# Side-chain changes in a minibinder against a DUF3010 family protein

The starting design is a 70-residue helical minibinder that sits with its first and third helices against a DUF3010 family protein from Bacteroidota. All structures and binding outcomes described here are computed, not measured.

Target sequence: MKVIAIDINGSRVIFYAVERLADGSFANITGGFKSITVKDDYDNEEIREFQSTVHSFFDNLNPDRIGVIKRMTKGMFAASPVSFKLEGLIQCYKNRDIEFISPVTLTAHFKKNAFTLAPQFNYQTDAARLAQYLFS

Starting design: QEPYLSDAELVMRMNRTGRLAEFGLTLAQAVRIVNEYADPNDDEEALAKMTNAEREARISRWFEEAKAAQ

Predicted structure:
């Protein structure tokens, strides 16, 4: 079973991909796709290449689940507009639905379950939490 | 001063500059190769000390290795 977890922070998209192997262990299958930062979301060529690159990454892994951490759309703590543009381009993926998981859901899950994936870097932590949740 | 580019970002730049075409690769093929050859546990501190050109050369070596394995 393979999952891709996605954490969008402004114009930076962080990926964490995990496979549960036949022996029950977990392998990090993210490869070279740890993150993509979009520099100019008004550049049509850059936006098209972002979409194509991300959708190719999904196709190559052929995951069972793809999840994105939900962010607030309104109020003082709303995520930036560019992040929702990038989310929409991810959501346009044709070959599997994207699941949207709230931070509240993740918090509740990890009150009852130990976080056992050990991402190498702090910036990967939220995506790795979602990846473990997607196996539950 | 050029900001650090991830492997995914370098592939995108190589596509835009015609470098993938020089290898005979589509974007999808390059994405597949990078995903297969990159170690998810790579020492990012060591990679950060390289220039983007040096990291691009690293990816180019993967493209050559993948072609040789055909």
């Amino acid at each position: 079973m393979k999952v891709i977890a996605i954490d969008i922070n402004g114009s930076r998209v962080i990926f964490y991909a995990v496979e549960r192997l036949a022996d029950g262990s977990f392998a990090n299958i993210t490869g070279g796709f740890k993150s993509i930062t979009v520099k100019d979301d008004y550049d049509n060529e850059e936006i098209r290449e972002f979409q194509s690159t991300v959708h190719s990454f999904f196709d190559n892994l052929n995951p069972d689940r793809i999840g994105v951490i939900k962010r607030m759309t309104k109020g003082m703590f709303a995520a930036s507009p560019v992040s929702f543009k990038l989310e929409g381009l991810i959501q346009c993926y044709k070959n599997r639905d994207i699941e949207f998981i709230s931070p509240v859901t993740l918090t509740a899950h990890f009150k009852k379950n130990a976080f056992t994936l050990a991402p190498q870097f702090n910036y990967q932590t939220d995506a790795a939490r979602l990846a473990q949740y997607l196996f539950s | 001063q050029e900001p650090y580019l991830s492997d995914a970002e370098l592939v995108m730049r190589m596509n835009r500059t015609g470098r993938l075409a020089e290898f005979g690769l589509t974007l999808a093929q390059a994405v597949r190769i990078v995903n297969e050859y990159a170690d998810p546990n790579d020492d990012e501190e060591a990679l950060a000390k390289m220039t983007n050109a040096e990291r691009e050369a690293r990816i180019s070596r993967w493209f050559e290795e993948a072609k040789a394995a055909q």

Binder helix 1 runs along the target's Gly32 to Thr37 segment and reaches the target helix bearing Glu45, Glu49 and Thr53. Binder helix 3 meets target Phe33, Ser52, Ser56, Phe57 and Asn60, while binder Asp42 and Glu44 lie near target Gln120 and Phe121.

Each candidate is built from the current lead, initially the starting design, and compared with it. Changes are always to the binder.

## 1. Positions 9 and 35

The first candidate combines Glu9 to Gln with Asn35 to Phe, and predicted binding worsens. Gln9 still touches target Ile36 but gives up the packing and backbone hydrogen bond that Glu9 makes with target Thr37. Phe35, in helix 3, leaves target Phe57 for Asn60 and Leu61. Binder Arg16, Leu27 and Val31 also each lose a contact, suggesting that both helices sit less snugly.

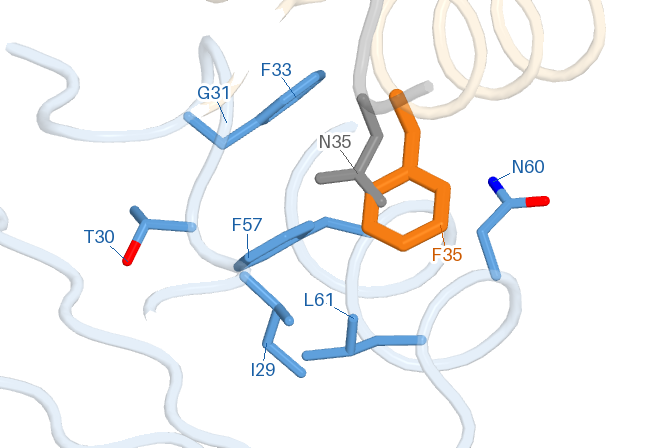
Asn35 to Phe near target Phe33, Phe57, Asn60 and Leu61, with the old side chain gray, the new one orange and target residues blue. Dashes in these pictures mark polar contacts in a single prediction; some don't hold up in repeat predictions, and the text doesn't count them.

## 2. Positions 9 and 27

After Glu9 to Asp and Leu27 to Ala, the modelled interface is plausibly less stable. The shorter Asp9 keeps the hydrogen bond to target Thr37 but no longer packs against that residue or Ile36. Ala27 loses the contact with target Ser52, and binder Ala8 loses its backbone bond to target Gly32. New contacts from binder Pro40 and Glu44, including a salt bridge to target Lys34, apparently do not compensate.

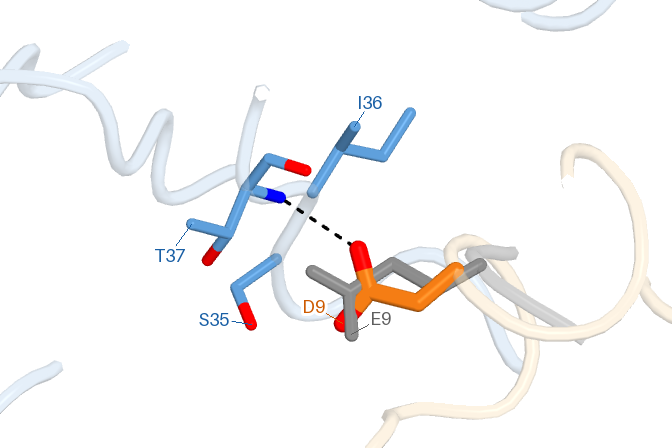
Glu9 to Asp beside target Ser35, Ile36 and Thr37.

## 3. Positions 27 and 41

Consider Leu27 to Phe with Asn41 to Ser. Relative to the current lead, predicted affinity is sharply lowered. Leu27 rests against target Ser52, whereas Asn41, in a loop, only grazes target Gln120. The candidate has no reliable placement on the target, so crowding by the aromatic ring is only a possible explanation.

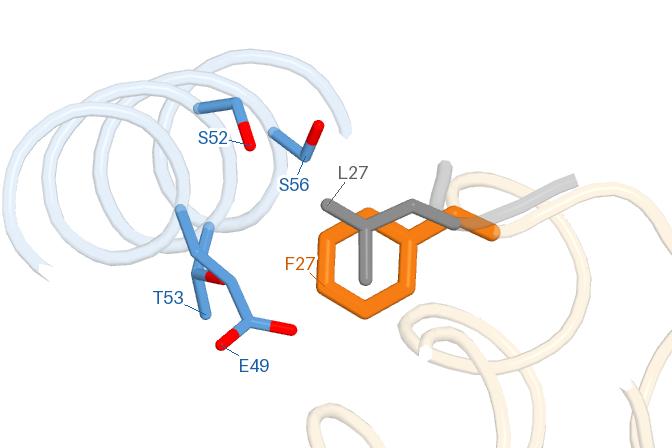
Leu27 to Phe near target Glu49, Ser52, Thr53 and Ser56.

## 4. Positions 7 and 31

Together, Asp7 to Phe and Val31 to Leu are a large predicted loss for binding. In the lead, Asp7 lies on target Gly32, and Val31 fits among target Phe33, Ser56 and Phe57. Both replacements add bulk where the chains already meet, which may prevent close approach, but the binding mode is too uncertain to tell.

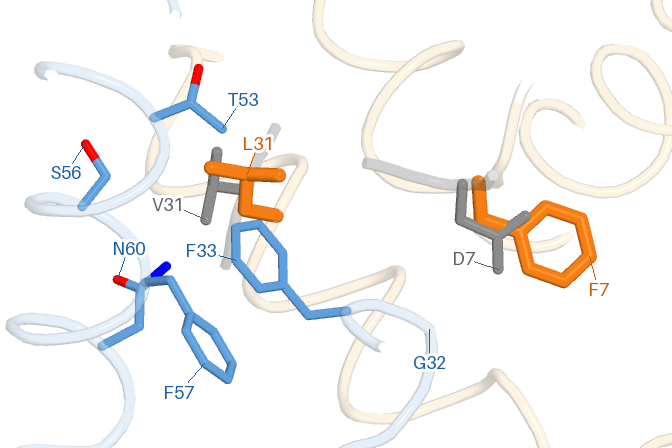
Val31 to Leu and Asp7 to Phe, with target Gly32, Phe33, Ser56 and Phe57.

## 5. Positions 41 and 44

With Asn41 to Gln and Glu44 to Arg, computed binding worsens. Gln41 remains at the fringe of target Gln120. Arg44, in helix 4, keeps the packing against target Phe121 but loses the hydrogen bond to target Tyr123. Arginine cannot replace a carboxylate as an acceptor, and its positive charge may be unwelcome near target Lys34.

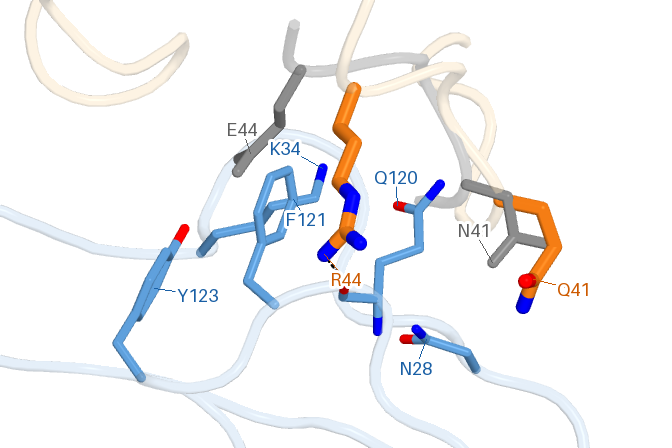
Glu44 to Arg and Asn41 to Gln near target Lys34, Gln120, Phe121 and Tyr123.

## 6. Positions 9 and 28

Following Glu9 to Lys and Ala28 to Arg, the interface is predicted to be far less stable. No dependable pose emerges. The lysine side chain cannot accept the backbone hydrogen bond that target Thr37 likely donates to Glu9. Arg28, in helix 3, also puts a long, charged group where alanine just brushes target Ser56 and Asn60. Either could contribute.

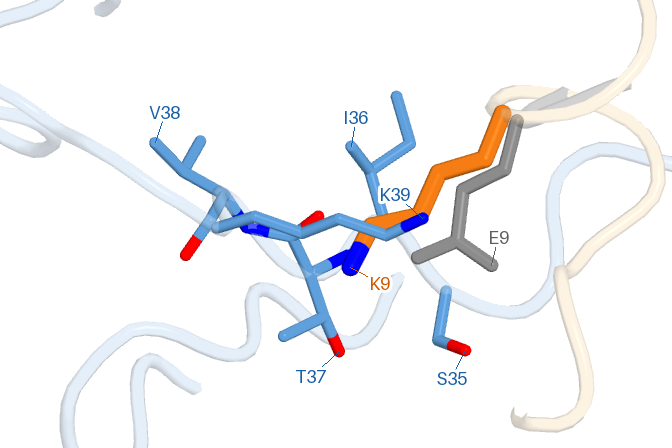
Glu9 to Lys, with the candidate laid onto the earlier design's pose, near target Ile36, Thr37 and Lys39.

## 7. Positions 27 and 39

The next candidate carries Leu27 to Ile and Asp39 to Gln. Its expected affinity is lowered. Isoleucine branches closer to the backbone than leucine, which could alter the fit against target Ser52, while Gln39 removes a negative charge from a loop just within reach of target Lys34. The complex is not modelled with confidence, so neither idea can be checked.

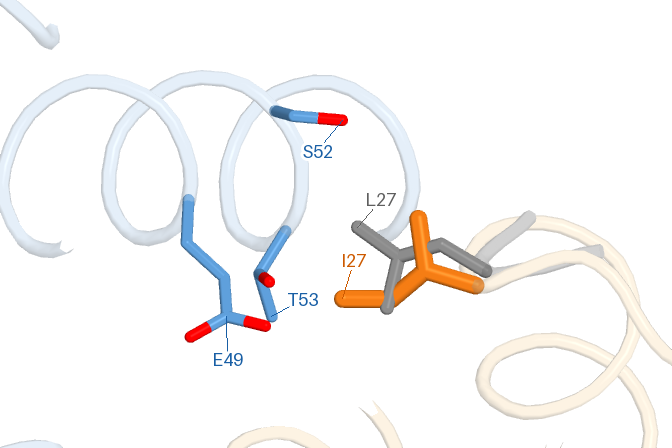
Leu27 to Ile beside target Glu49, Ser52 and Thr53.

## 8. Positions 8 and 43

Ala8 to Met, paired with Asp43 to Tyr, is a major loss for modelled binding. Ala8 tucks against target Phe33 and Ile36 while its backbone bonds to target Gly32, an arrangement that probably leaves little room for methionine. Binder Asp43 has only a glancing contact with target Gln120. The candidate finds no convincing position on the target.

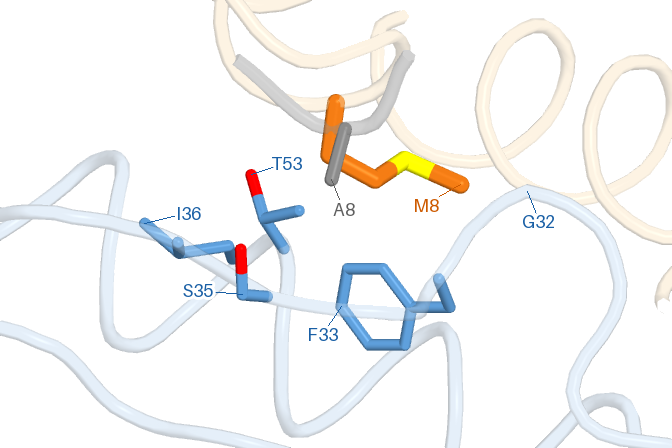
Ala8 to Met among target Gly32, Phe33 and Ile36.

## 9. Positions 8 and 27

When Ala8 to Tyr accompanies Leu27 to Tyr, predicted binding worsens greatly. The placement is again uncertain. One ring replaces the methyl group against target Phe33 and Ile36, and the other replaces the leucine on target Ser52. Both enlargements of Ala8 are consistent with a tight space there, although neither is tested alone.

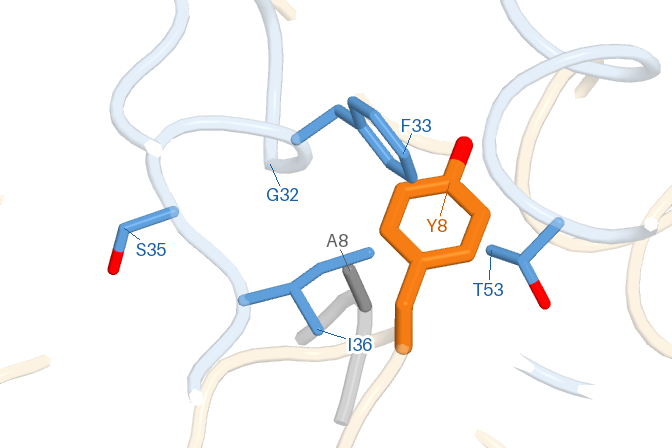
Ala8 to Tyr among target Gly32, Phe33 and Ile36.

## 10. Positions 6 and 35

The modelled interface after Ser6 to Thr and Asn35 to Leu is plausibly more stable. Thr6, in the loop before helix 1, preserves the hydrogen bond to the backbone of target Ser35. Where Asn35 touches only target Phe57, Leu35 reaches Phe33, Phe57 and Leu61. Leucine likely suits this hydrophobic patch better than a polar amide or the larger phenylalanine, though Thr6 may share the credit. This candidate becomes the current lead.

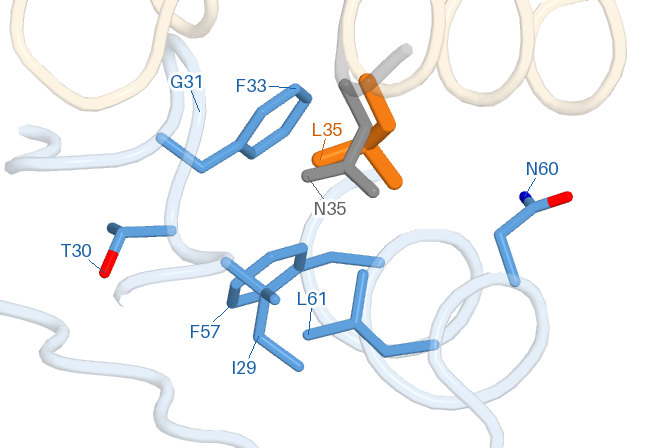
Asn35 to Leu beside target Phe33, Phe57 and Leu61.

## 11. Positions 27 and 32

Take Leu27 to Ala with Arg32 to Met. Against the new lead, computed affinity is greatly lowered. Ala27 again falls short of target Ser52, and Met32 scarcely reaches target Asn60, against which Arg32 packs. Binder Asn15 gains packing on target Glu49, but helix 3 appears to have lost two supports.

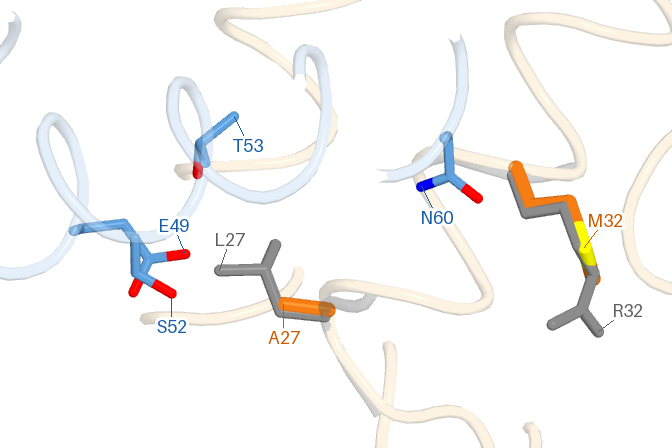
Leu27 to Ala and Arg32 to Met, with target Ser52, Thr53 and Asn60.

## 12. Positions 12 and 28

In the predictions, Met12 to Tyr with Ala28 to Gln is a heavy loss for binding. Met12 extends from helix 1 into the space between target Ile36, Glu49, Phe50 and Thr53, which a rigid ring may fit less well than a flexible chain. Gln28 adds bulk near target Ser56 and Asn60. Without a trustworthy pose, the cause remains open.

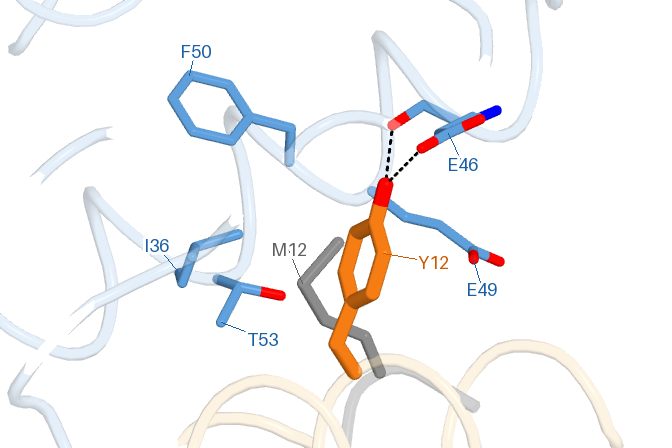
Met12 to Tyr among target Ile36, Glu49, Phe50 and Thr53.

## 13. Positions 15 and 35

On combining Asn15 to Glu with Leu35 to Ala, expected binding worsens markedly. Glu15 loses the hydrogen bond to target Glu49, plausibly through repulsion between like charges, and binder Arg16 forms a salt bridge with that glutamate. Ala35 retains target Phe57 but no longer reaches Phe33 or Leu61, leaving less of the hydrophobic patch covered.

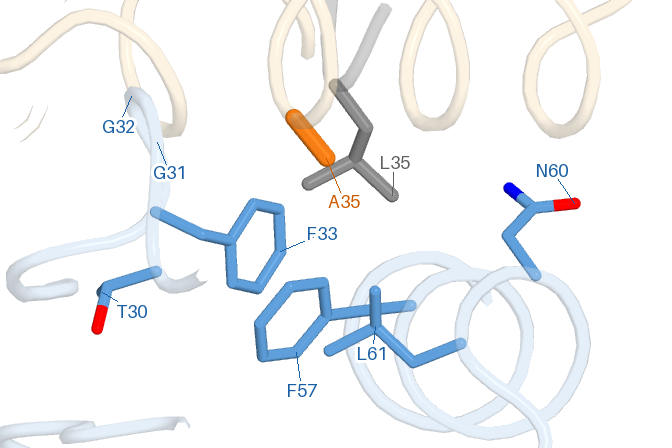
Leu35 to Ala near target Phe33, Phe57 and Leu61.

## 14. Positions 16 and 31

Arg16 to Ala and Val31 to Ile leave the computed interface plausibly less stable. In the current lead, Arg16 forms salt bridges with target Asp43 and Glu45, whereas Ala16 keeps only the packing against target Glu49. Ile31 adds target Thr53 and Asn60 to its contacts with Phe33 and Ser56. The lost charge pairing may outweigh this extra packing.

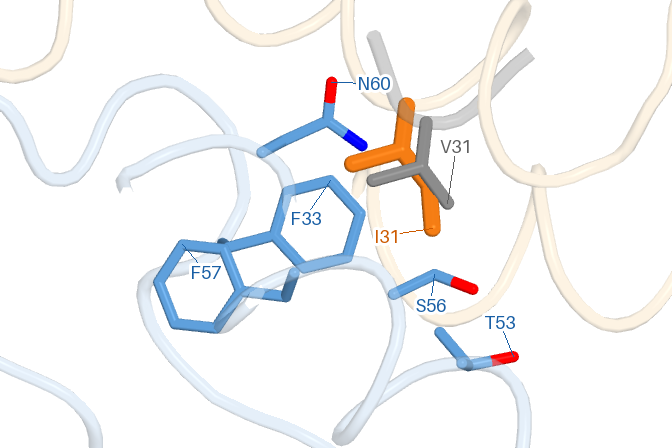
Val31 to Ile among target Phe33, Thr53, Ser56 and Asn60.

## 15. Positions 15 and 38

Consider Asn15 to Gln with Ala38 to Lys. Predicted affinity is raised relative to the current lead. Gln15 stays neutral and packs against target Glu49 in place of the earlier hydrogen bond. Lys38, in the loop after helix 3, loses the contact with target Gly31 and makes no other lasting one. These contacts do not explain the gain. Both changes are carried forward.

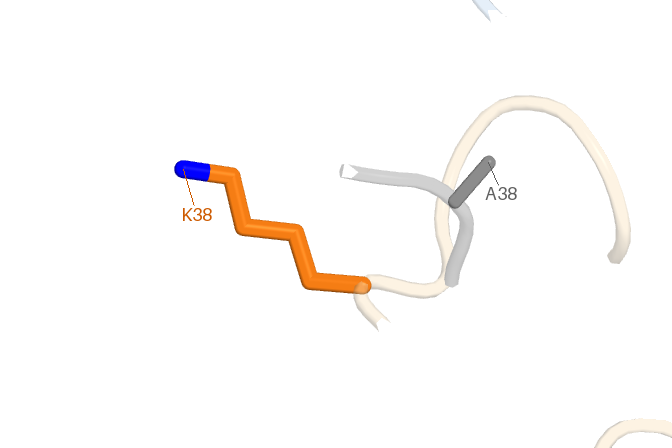
Ala38 to Lys, with the old binder laid onto the new pose and no target residue close enough to be drawn.

## 16. Positions 7 and 12

Asp7 to Phe with Met12 to Pro amounts to a large loss for predicted binding. Phe7 still touches target Gly32 but loses the backbone hydrogen bond that Asp7 now makes there. Pro12 keeps target Glu49 and Thr53 but gives up Ile36 and Phe50, and proline may also distort helix 1. Other contacts rearrange: binder Arg16 shifts its salt bridge from target Asp43 to Glu49, and binder Gln15 and Arg32 lose their packing.

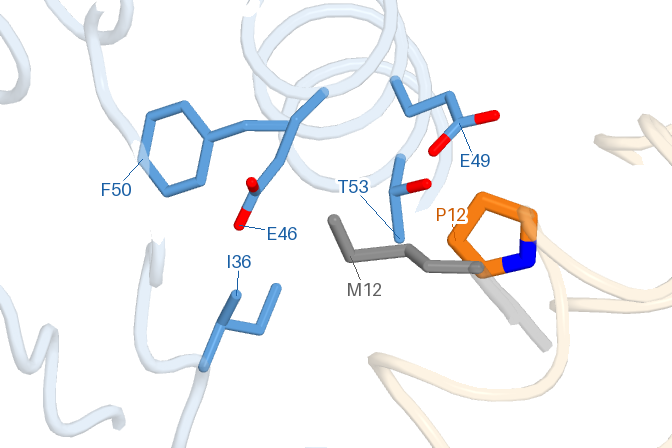
Met12 to Pro near target Ile36, Glu49, Phe50 and Thr53.

## 17. Positions 19 and 65

With Arg19 to Lys and Glu65 to Arg, modelled binding improves. The positions lie in helices 2 and 5, and neither makes a persistent target contact before or after. The effect may be indirect, through the binder's fold or its more positive net charge. This candidate becomes the current lead.

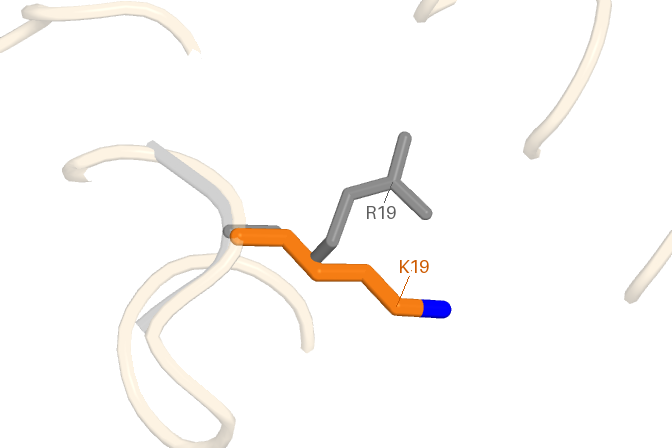
Arg19 to Lys, with no target residue close enough to be drawn.

## The resulting design and what the target favors

Candidate 17 is the best design overall, with a confidently modelled interface and far better predicted binding than the start. It carries Thr6, Gln15, Lys19, Leu35, Lys38 and Arg65. In this complex, binder Lys38 touches target Gly31, Leu35 contacts target Phe33, Phe57 and Asn60, and Glu44 forms a salt bridge with target Lys34.

Final design: QEPYLTDAELVMRMQRTGKLAEFGLTLAQAVRIVLEYKDPNDDEEALAKMTNAEREARISRWFERAKAAQ

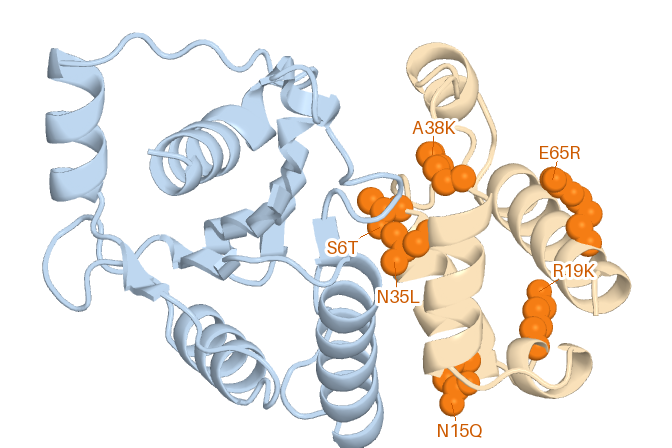
The whole final complex, with the target pale blue, the binder pale orange and side chains that differ from the start as orange spheres.

The predictions favor a close-fitting, largely aliphatic core: a small Ala8 against target Phe33 and Ile36, a flexible Met12 reaching target Phe50, Leu27 on target Ser52, and Val31 and Leu35 over target Phe33 and its neighbors. Around this core, they favor hydrogen bonds to the target backbone from a hydroxyl at binder position 6, the main chain at 7 and 8, and glutamate at 9. The target's acidic Asp43, Glu45 and Glu49 appear to suit Arg16 and a neutral amide at 15, while binder Arg32 and Glu44 support the edges.

Because every candidate carries two changes, individual preferences remain inferences. The predictions argue against added bulk at binder positions 7, 8 and 28, aromatic rings at 12, 27 and 35, proline at 12, and truncation to alanine at 16, 27 or 35. They also disfavor a positive charge at 9 or 44 and a negative one at 15.